A phenylalanine at the very end of the target chain marked one edge of the binding site, a surface built mainly from two helices and the loop between them. The target was a sensor histidine kinase NatK-like C-terminal domain-containing protein from Bacilli, and the binder was a 71-residue minibinder. All structures and binding effects described here, however plausible, were computed rather than measured.

Target sequence: MNKKEYTEVLNNLLDNGIEGLSQSDTVRYTKEILIKYEKKKADLLWEKENYKKSWTDDELKVVLSTAPTEENILLMAKGFKRGTGSIELIYRWASTPQYVIKDRNKDDVNFIKQIKRVAKEIGWRGF

Starting binder: MSGLSRFGKDYEEAAKDLIKAVLQSLAKQFNLSEETFERARREMEEAFATAPDKKEAVRRVLAVLERARRQ

This is the structural model for those sequences.
């Protein structure tokens, strides 16, 4: 299937729509499933050159200064050459209260300490 | 593929995705003028194009972000 044929098929799907959805909501849903598809196929779509490598403080500051939308998480994962799960994990630990981290016996984990220190330094309050 | 050449090209393409994420976040959180937004975009692109390494490029992008937030 060439680009023209692919475009015609996709346009026909959008014009026919999804049962129970307006055309506007059909387009919105289609955008959401494309983002989910890229996340699911991440291993096929870009190389995770930095997977499991340490993060610098400045990289963490950029992540925590960026709104954690599905699209932004995908773009940051591509840009840092890491998995989307790695980006999501940064936000999860940043938002986890210190007493919970200690209760889970995770307060000695260097990466988690780095995240909490950087989040405190920039005054991170969540999004 | 050549290691350094490939990493250089791949790094620049990945930089565009990172810049887009940061700019979308700025547009969502702040009422930036079109001029300020375009200046921030150009400065971030320049950072990745001219910095001697990734650490310096990221540092410069962070500086652009901080300046744009003060606008």

In the starting model, binder helix 1 ran from target G79 and F80, past L75 and the T66–A67 loop, to the terminal F127. Binder helix 3 lay along target D58 through S65. Each variant was made from, and compared with, the best design so far, called the parent.

## Variant 1: K54V, R69Y

Both edits fell in binder helix 3, where K54 grazed target N50 and F80, and R69 grazed target S65. The variant was predicted to bind far more weakly. No reliable complex emerged; losing two positive charges may have mattered, but such faint contacts explained little.

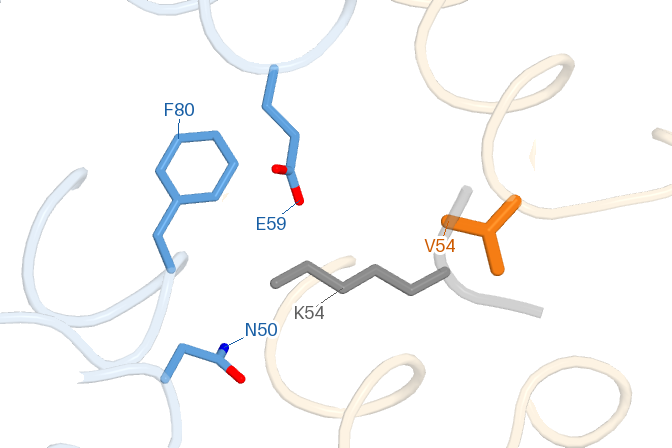
Binder edit K54V, with the old side chain in gray, the new in orange, and target N50, E59 and F80 in blue. Here and below, any dashes link polar atoms that lie close in one sampled model; the text follows the consensus of the predictions, so the two can differ.

## Variant 2: S25F, Q29G

In binder helix 1, S25 sat against target T66 and A67 and hydrogen-bonded to the A67 backbone, while Q29 rested on target F127. Together, S25F and Q29G were expected to reduce affinity sharply, and the binder's placement became uncertain. Phenylalanine cannot replace the serine's hydrogen bond and may have crowded the loop, while glycine offers no side chain for packing.

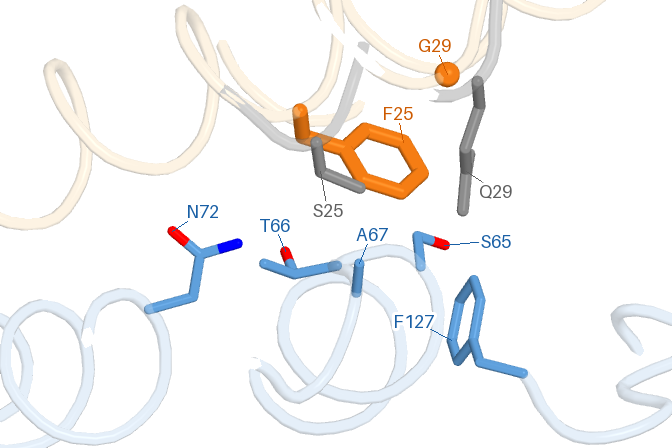
S25F and Q29G overlaid on the parent's pose, near target T66, A67 and F127.

## Variant 3: R59L, R69M

Two arginines of binder helix 3 were replaced: R59, which formed a salt bridge with target D58, and R69, which brushed target S65. The pair was predicted to impair binding severely. No dependable pose was found. Loss of the salt bridge was a plausible cause, though inseparable from the effect of R69M.

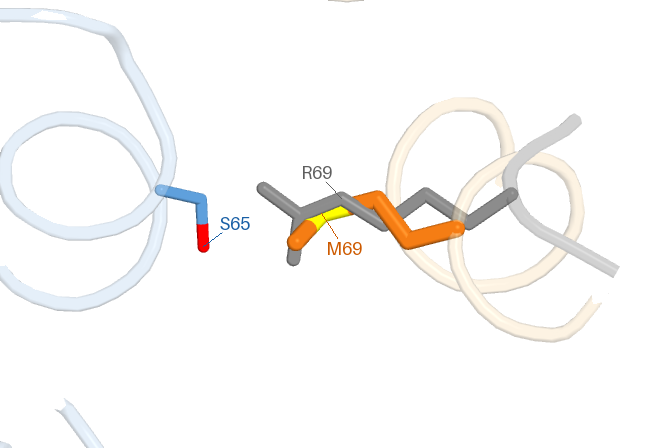
R69M overlaid on the parent's pose, beside target S65.

## Variant 4: V22L, S25M, L62W

Binder V22 lightly touched target V62 and T66, S25 engaged the target loop, and L62 lay against target D58, K61 and V62. With all three replaced, the binder was predicted to bind much more weakly and had no well-defined position. The combined bulk may have been excessive, and methionine lacks the serine hydroxyl.

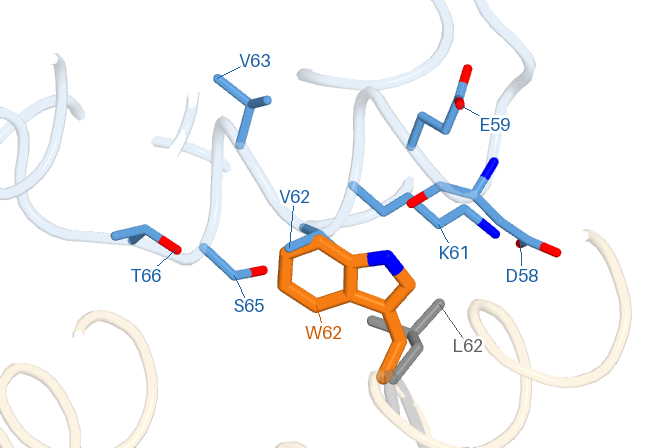
L62W overlaid on the parent's pose, among target D58, K61, V62 and S65.

## Variant 5: A21S, Q24V

These edits altered binder helix 1, where A21 nestled against target N72 and L75, and Q24 skimmed those residues and target E71. They were expected to reduce affinity greatly. The new contacts could not be assigned, but a serine hydroxyl may have been poorly accommodated beside the target leucine.

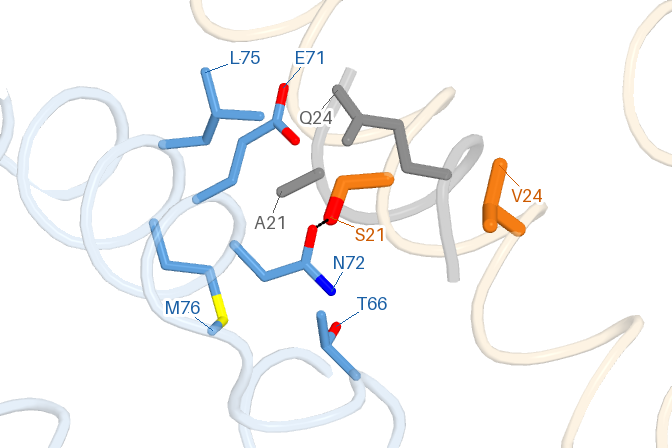
A21S and Q24V near target E71, N72 and L75.

## Variant 6: Q24V, L32V, K54L

Binder Q24 made marginal contact with target E71, N72 and L75, as did binder K54 with target N50 and F80; L32, in a binder loop, had no consistent partner. Their replacement was predicted to impair binding and left the complex unresolved. Exchanging polar side chains for hydrophobic ones at the rim may have been unfavorable.

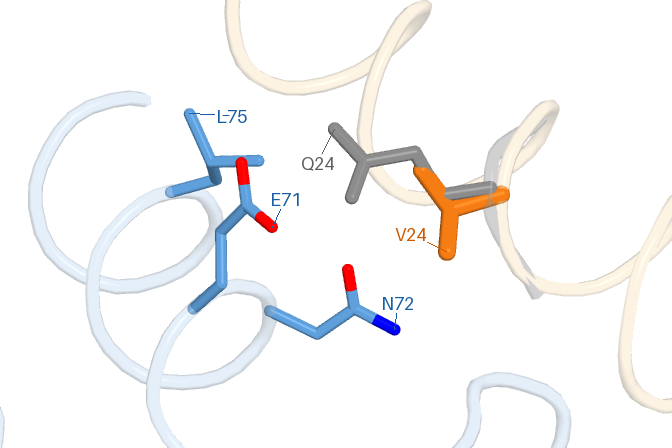
Q24V beside target E71, N72 and L75.

## Variant 7: Y11L, L65A

Binder Y11, in helix 1, had no persistent target contact, whereas L65, in helix 3, leaned on target S65. Shrinking both was expected to reduce affinity substantially. No trustworthy pose remained. The small contact at stake hardly explained this, so the binder's own packing may have suffered.

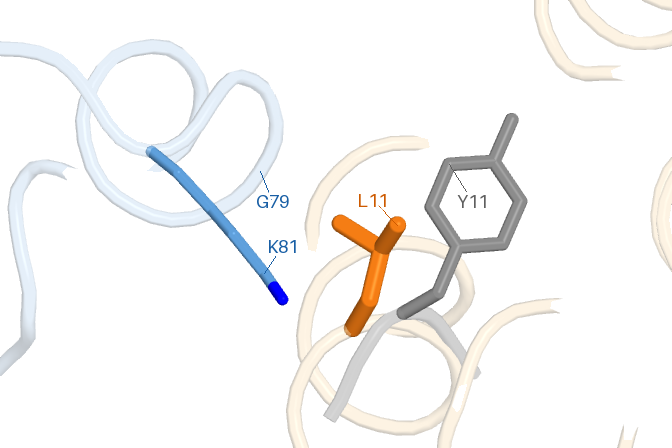
Y11L overlaid on the parent's pose, with target G79 and K81.

## Variant 8: I19V, K54L

I19V shortened a helix 1 residue that did not consistently reach the target, and K54L replaced the lysine bordering target N50 and F80. The variant was predicted to bind more weakly, in an uncertain orientation. Like variants 1 and 6, it suggested a role for the lysine without isolating one.

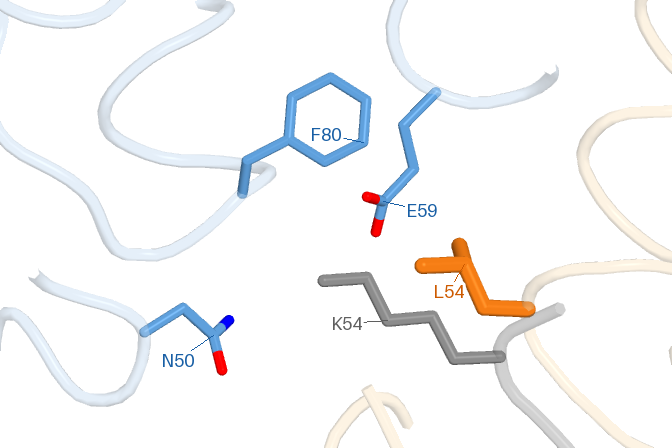
K54L near target N50, E59 and F80.

## Variant 9: D17A, S25M

In binder helix 1, D17 lay against target L75 and K78, and S25 hydrogen-bonded to the backbone of target A67. The two edits were predicted to impair binding strongly, and no credible interface was modelled. S25M was the likelier cause, given the similar results when that serine was enlarged in variants 2 and 4.

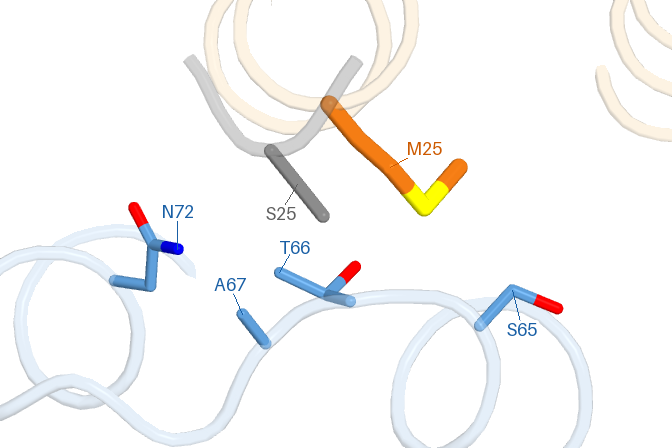
S25M beside target S65, T66, A67 and N72.

## Variant 10: K20W, A21T

Binder K20 and A21 both contacted target L75, with A21 also meeting target N72. Enlarging them gave a design predicted to bind far more weakly. Its pose was unreliable, but the β-branched threonine may have crowded a space suited to alanine, or the tryptophan may have fitted poorly.

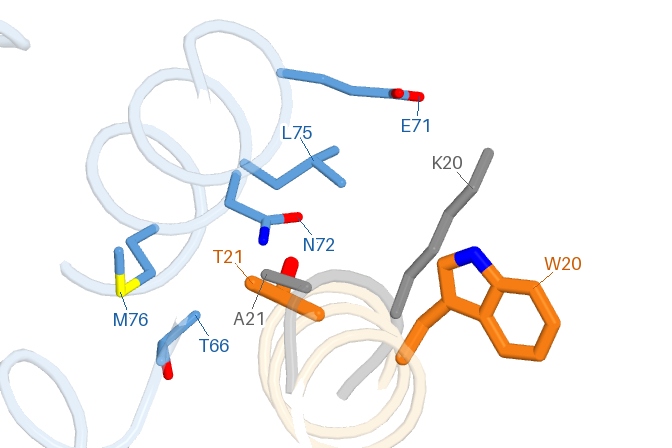
K20W and A21T near target E71, N72 and L75.

## Variant 11: D17E, L62P

D17E lengthened the binder's acidic side chain next to target L75 and K78, and L62P removed the leucine covering target D58, K61 and V62. The combination was expected to reduce affinity. No clear binding mode emerged. Proline, which lacks a backbone amide hydrogen, probably disturbed helix 3.

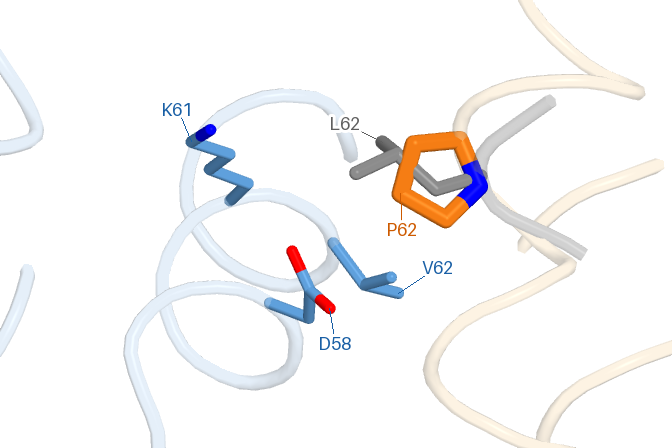
L62P overlaid on the parent's pose, facing target D58, K61 and V62.

## Variant 12: F7N, D10Q

Binder F7, in a loop, had no lasting target contact, and D10, in helix 1, only brushed target K81. Predicted binding was essentially unchanged by the edits. N7 likewise found no partner and Q10 kept the faint contact, suggesting that neither position contributed much in this parent, which was retained.

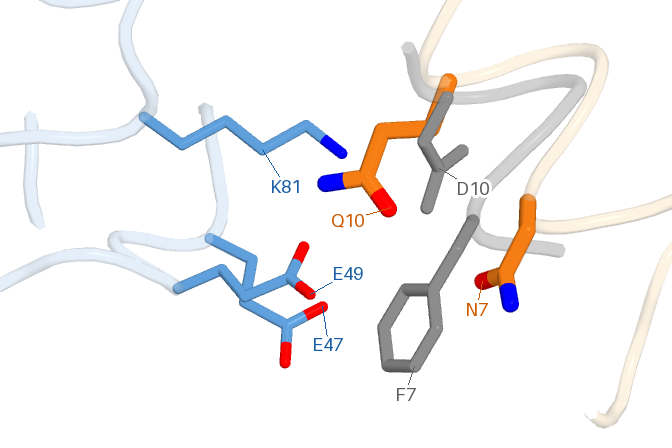
F7N and D10Q with target E47, E49 and K81.

## Variant 13: F7E, L18V

F7E changed the same loop residue, while L18V shortened a binder leucine seated on target M76 and F80. This variant was predicted to bind more weakly and could not be placed reliably. Since position 7 had tolerated asparagine, valine's shorter reach toward the hydrophobic patch was the more probable cause.

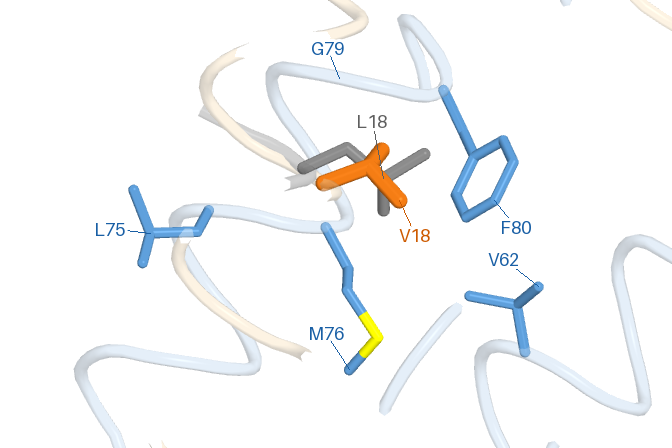
L18V facing target M76, G79 and F80.

## Variant 14: D10A, L18F, R69P

Binder L18, the partner of target M76 and F80, was replaced along with D10 and R69, which grazed target K81 and S65, respectively. The edits were predicted to impair binding severely, leaving the interface undefined. Phenylalanine may have been too large for the patch, and proline may have frayed the end of helix 3.

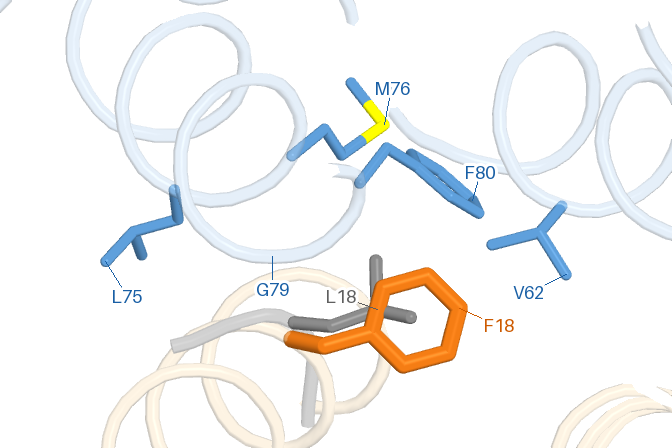
L18F facing target M76, G79 and F80.

## Variant 15: D17A, L65T

D17A trimmed the binder aspartate lying on target L75 and K78, and L65T replaced the leucine resting on target S65. The variant was predicted to bind far more tightly and became the parent.

Binder A17 still met target L75, whereas T65 had no steady partner. Elsewhere, binder D10 gained a salt bridge with target K81, and Q29 a hydrogen bond to the target S65 backbone; binder A21 and V58 lost contact with target N72 and E59, respectively. Alanine favors helices and probably suited the nonpolar L75 better than a carboxylate did. Neither edit was tested alone, however, and D17A had not rescued variant 9.

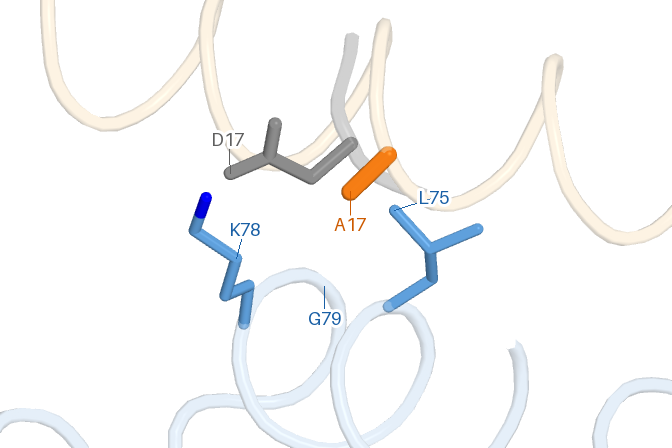
D17A beside target L75, K78 and G79.

## Variant 16: Q29N, K54L

In the new parent, binder Q29 rested on target F127 and hydrogen-bonded to the target S65 backbone, while binder K54 bonded to the backbone of target G79. Replacing both was expected to reduce affinity greatly, and no convincing pose resulted. Asparagine may have been too short for glutamine's contacts, and a leucine side chain cannot donate a hydrogen bond.

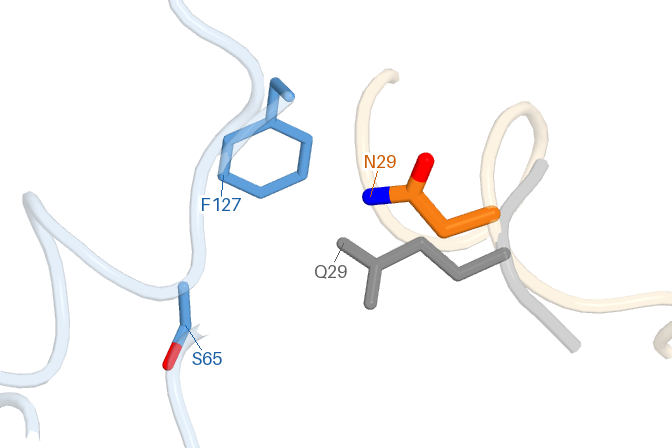
Q29N near target S65 and F127.

## Variant 17: V22L, K28E

Both edits lay in binder helix 1, where V22 just reached target V62, S65 and T66, and K28 had no regular target contact. They were predicted to improve binding and were carried forward.

Binder L22 settled against target V62 and T66, while E28 remained without a partner. Binder D10 added packing against target K81, and Q29 lost its hydrogen bond to target S65. Leucine plausibly filled a gap, a benefit that the accompanying edits could have masked in variant 4, although the charge reversal at position 28 may also have helped.

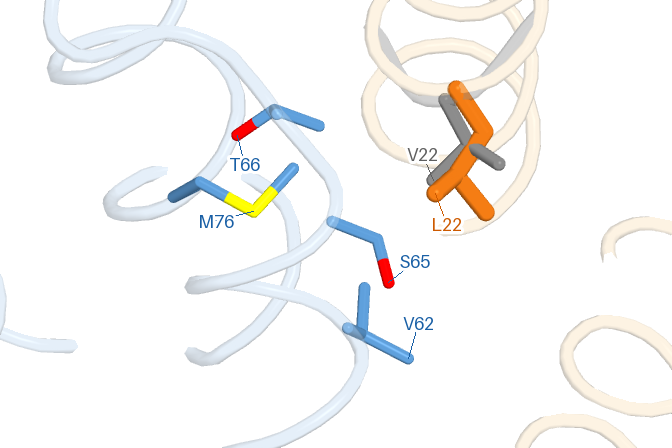
V22L among target V62, S65, T66 and M76.

## Variant 18: L22V, V58L, T65R

L22V reverted the binder leucine lying on target V62 and T66. In helix 3, V58L enlarged a residue touching target D58, and T65R replaced one with no stable contact. The set was expected to enhance affinity and was kept.

Binder V22 again made only light contact, but L58 reached target E59 and F80, and R65 lay along target S65. Binder A21 gained contact with target T66, while S25 added a hydrogen bond to target N72 and packing against F127. The longer helix 3 side chains probably more than offset the loss at position 22, though their separate contributions were unknown.

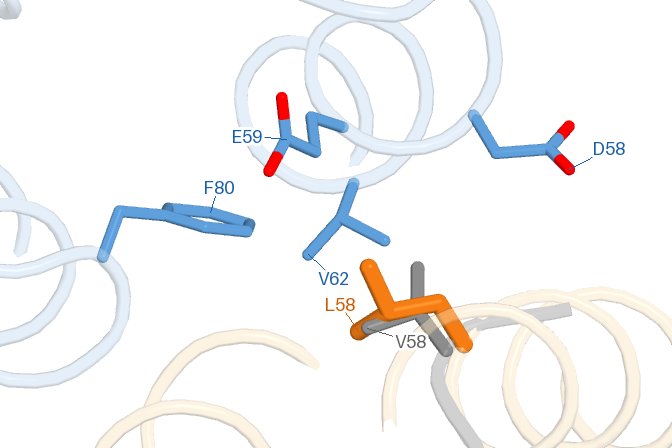
V58L among target D58, E59, V62 and F80.

## The final design

Variant 18 was the best design overall and was predicted to bind far more tightly than the start, with a confidently modelled interface. Its net edits were D17A, K28E, V58L and L65R.

Final binder: MSGLSRFGKDYEEAAKALIKAVLQSLAEQFNLSEETFERARREMEEAFATAPDKKEALRRVLAVRERARRQ

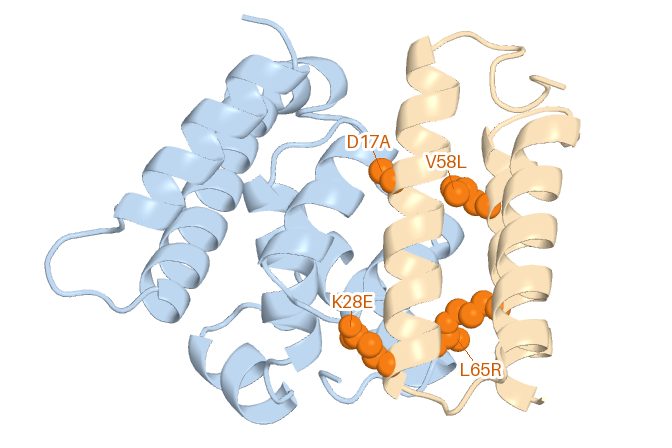
The final complex, with the target in pale blue, the binder in pale orange, and side chains differing from the start as orange spheres.

The predictions favored an aliphatic center on the binder: L18 on target M76, G79 and F80, L58 on target E59 and F80, and L62 on target D58, K61 and V62. Beside target L75, they favored small nonpolar residues, A17 and A21, with binder A14 against target G79. Binder position 22 accepted valine or leucine, and position 65 did not require a hydrophobic residue.

Around this center, the models favored polar side chains. Binder S25 hydrogen-bonded to target N72 and the A67 backbone, Q29 lay on target F127, and K54 bonded to the target G79 backbone. Binder D10 and K20 formed salt bridges with target K81 and E71, respectively.

The predictions disfavored variants that enlarged binder A21 or S25, resized L18 or L62, shortened Q29, removed the positive charges of K54, R59 or R69, or put proline in helix 3. Because every variant combined edits, each of these preferences remained an inference.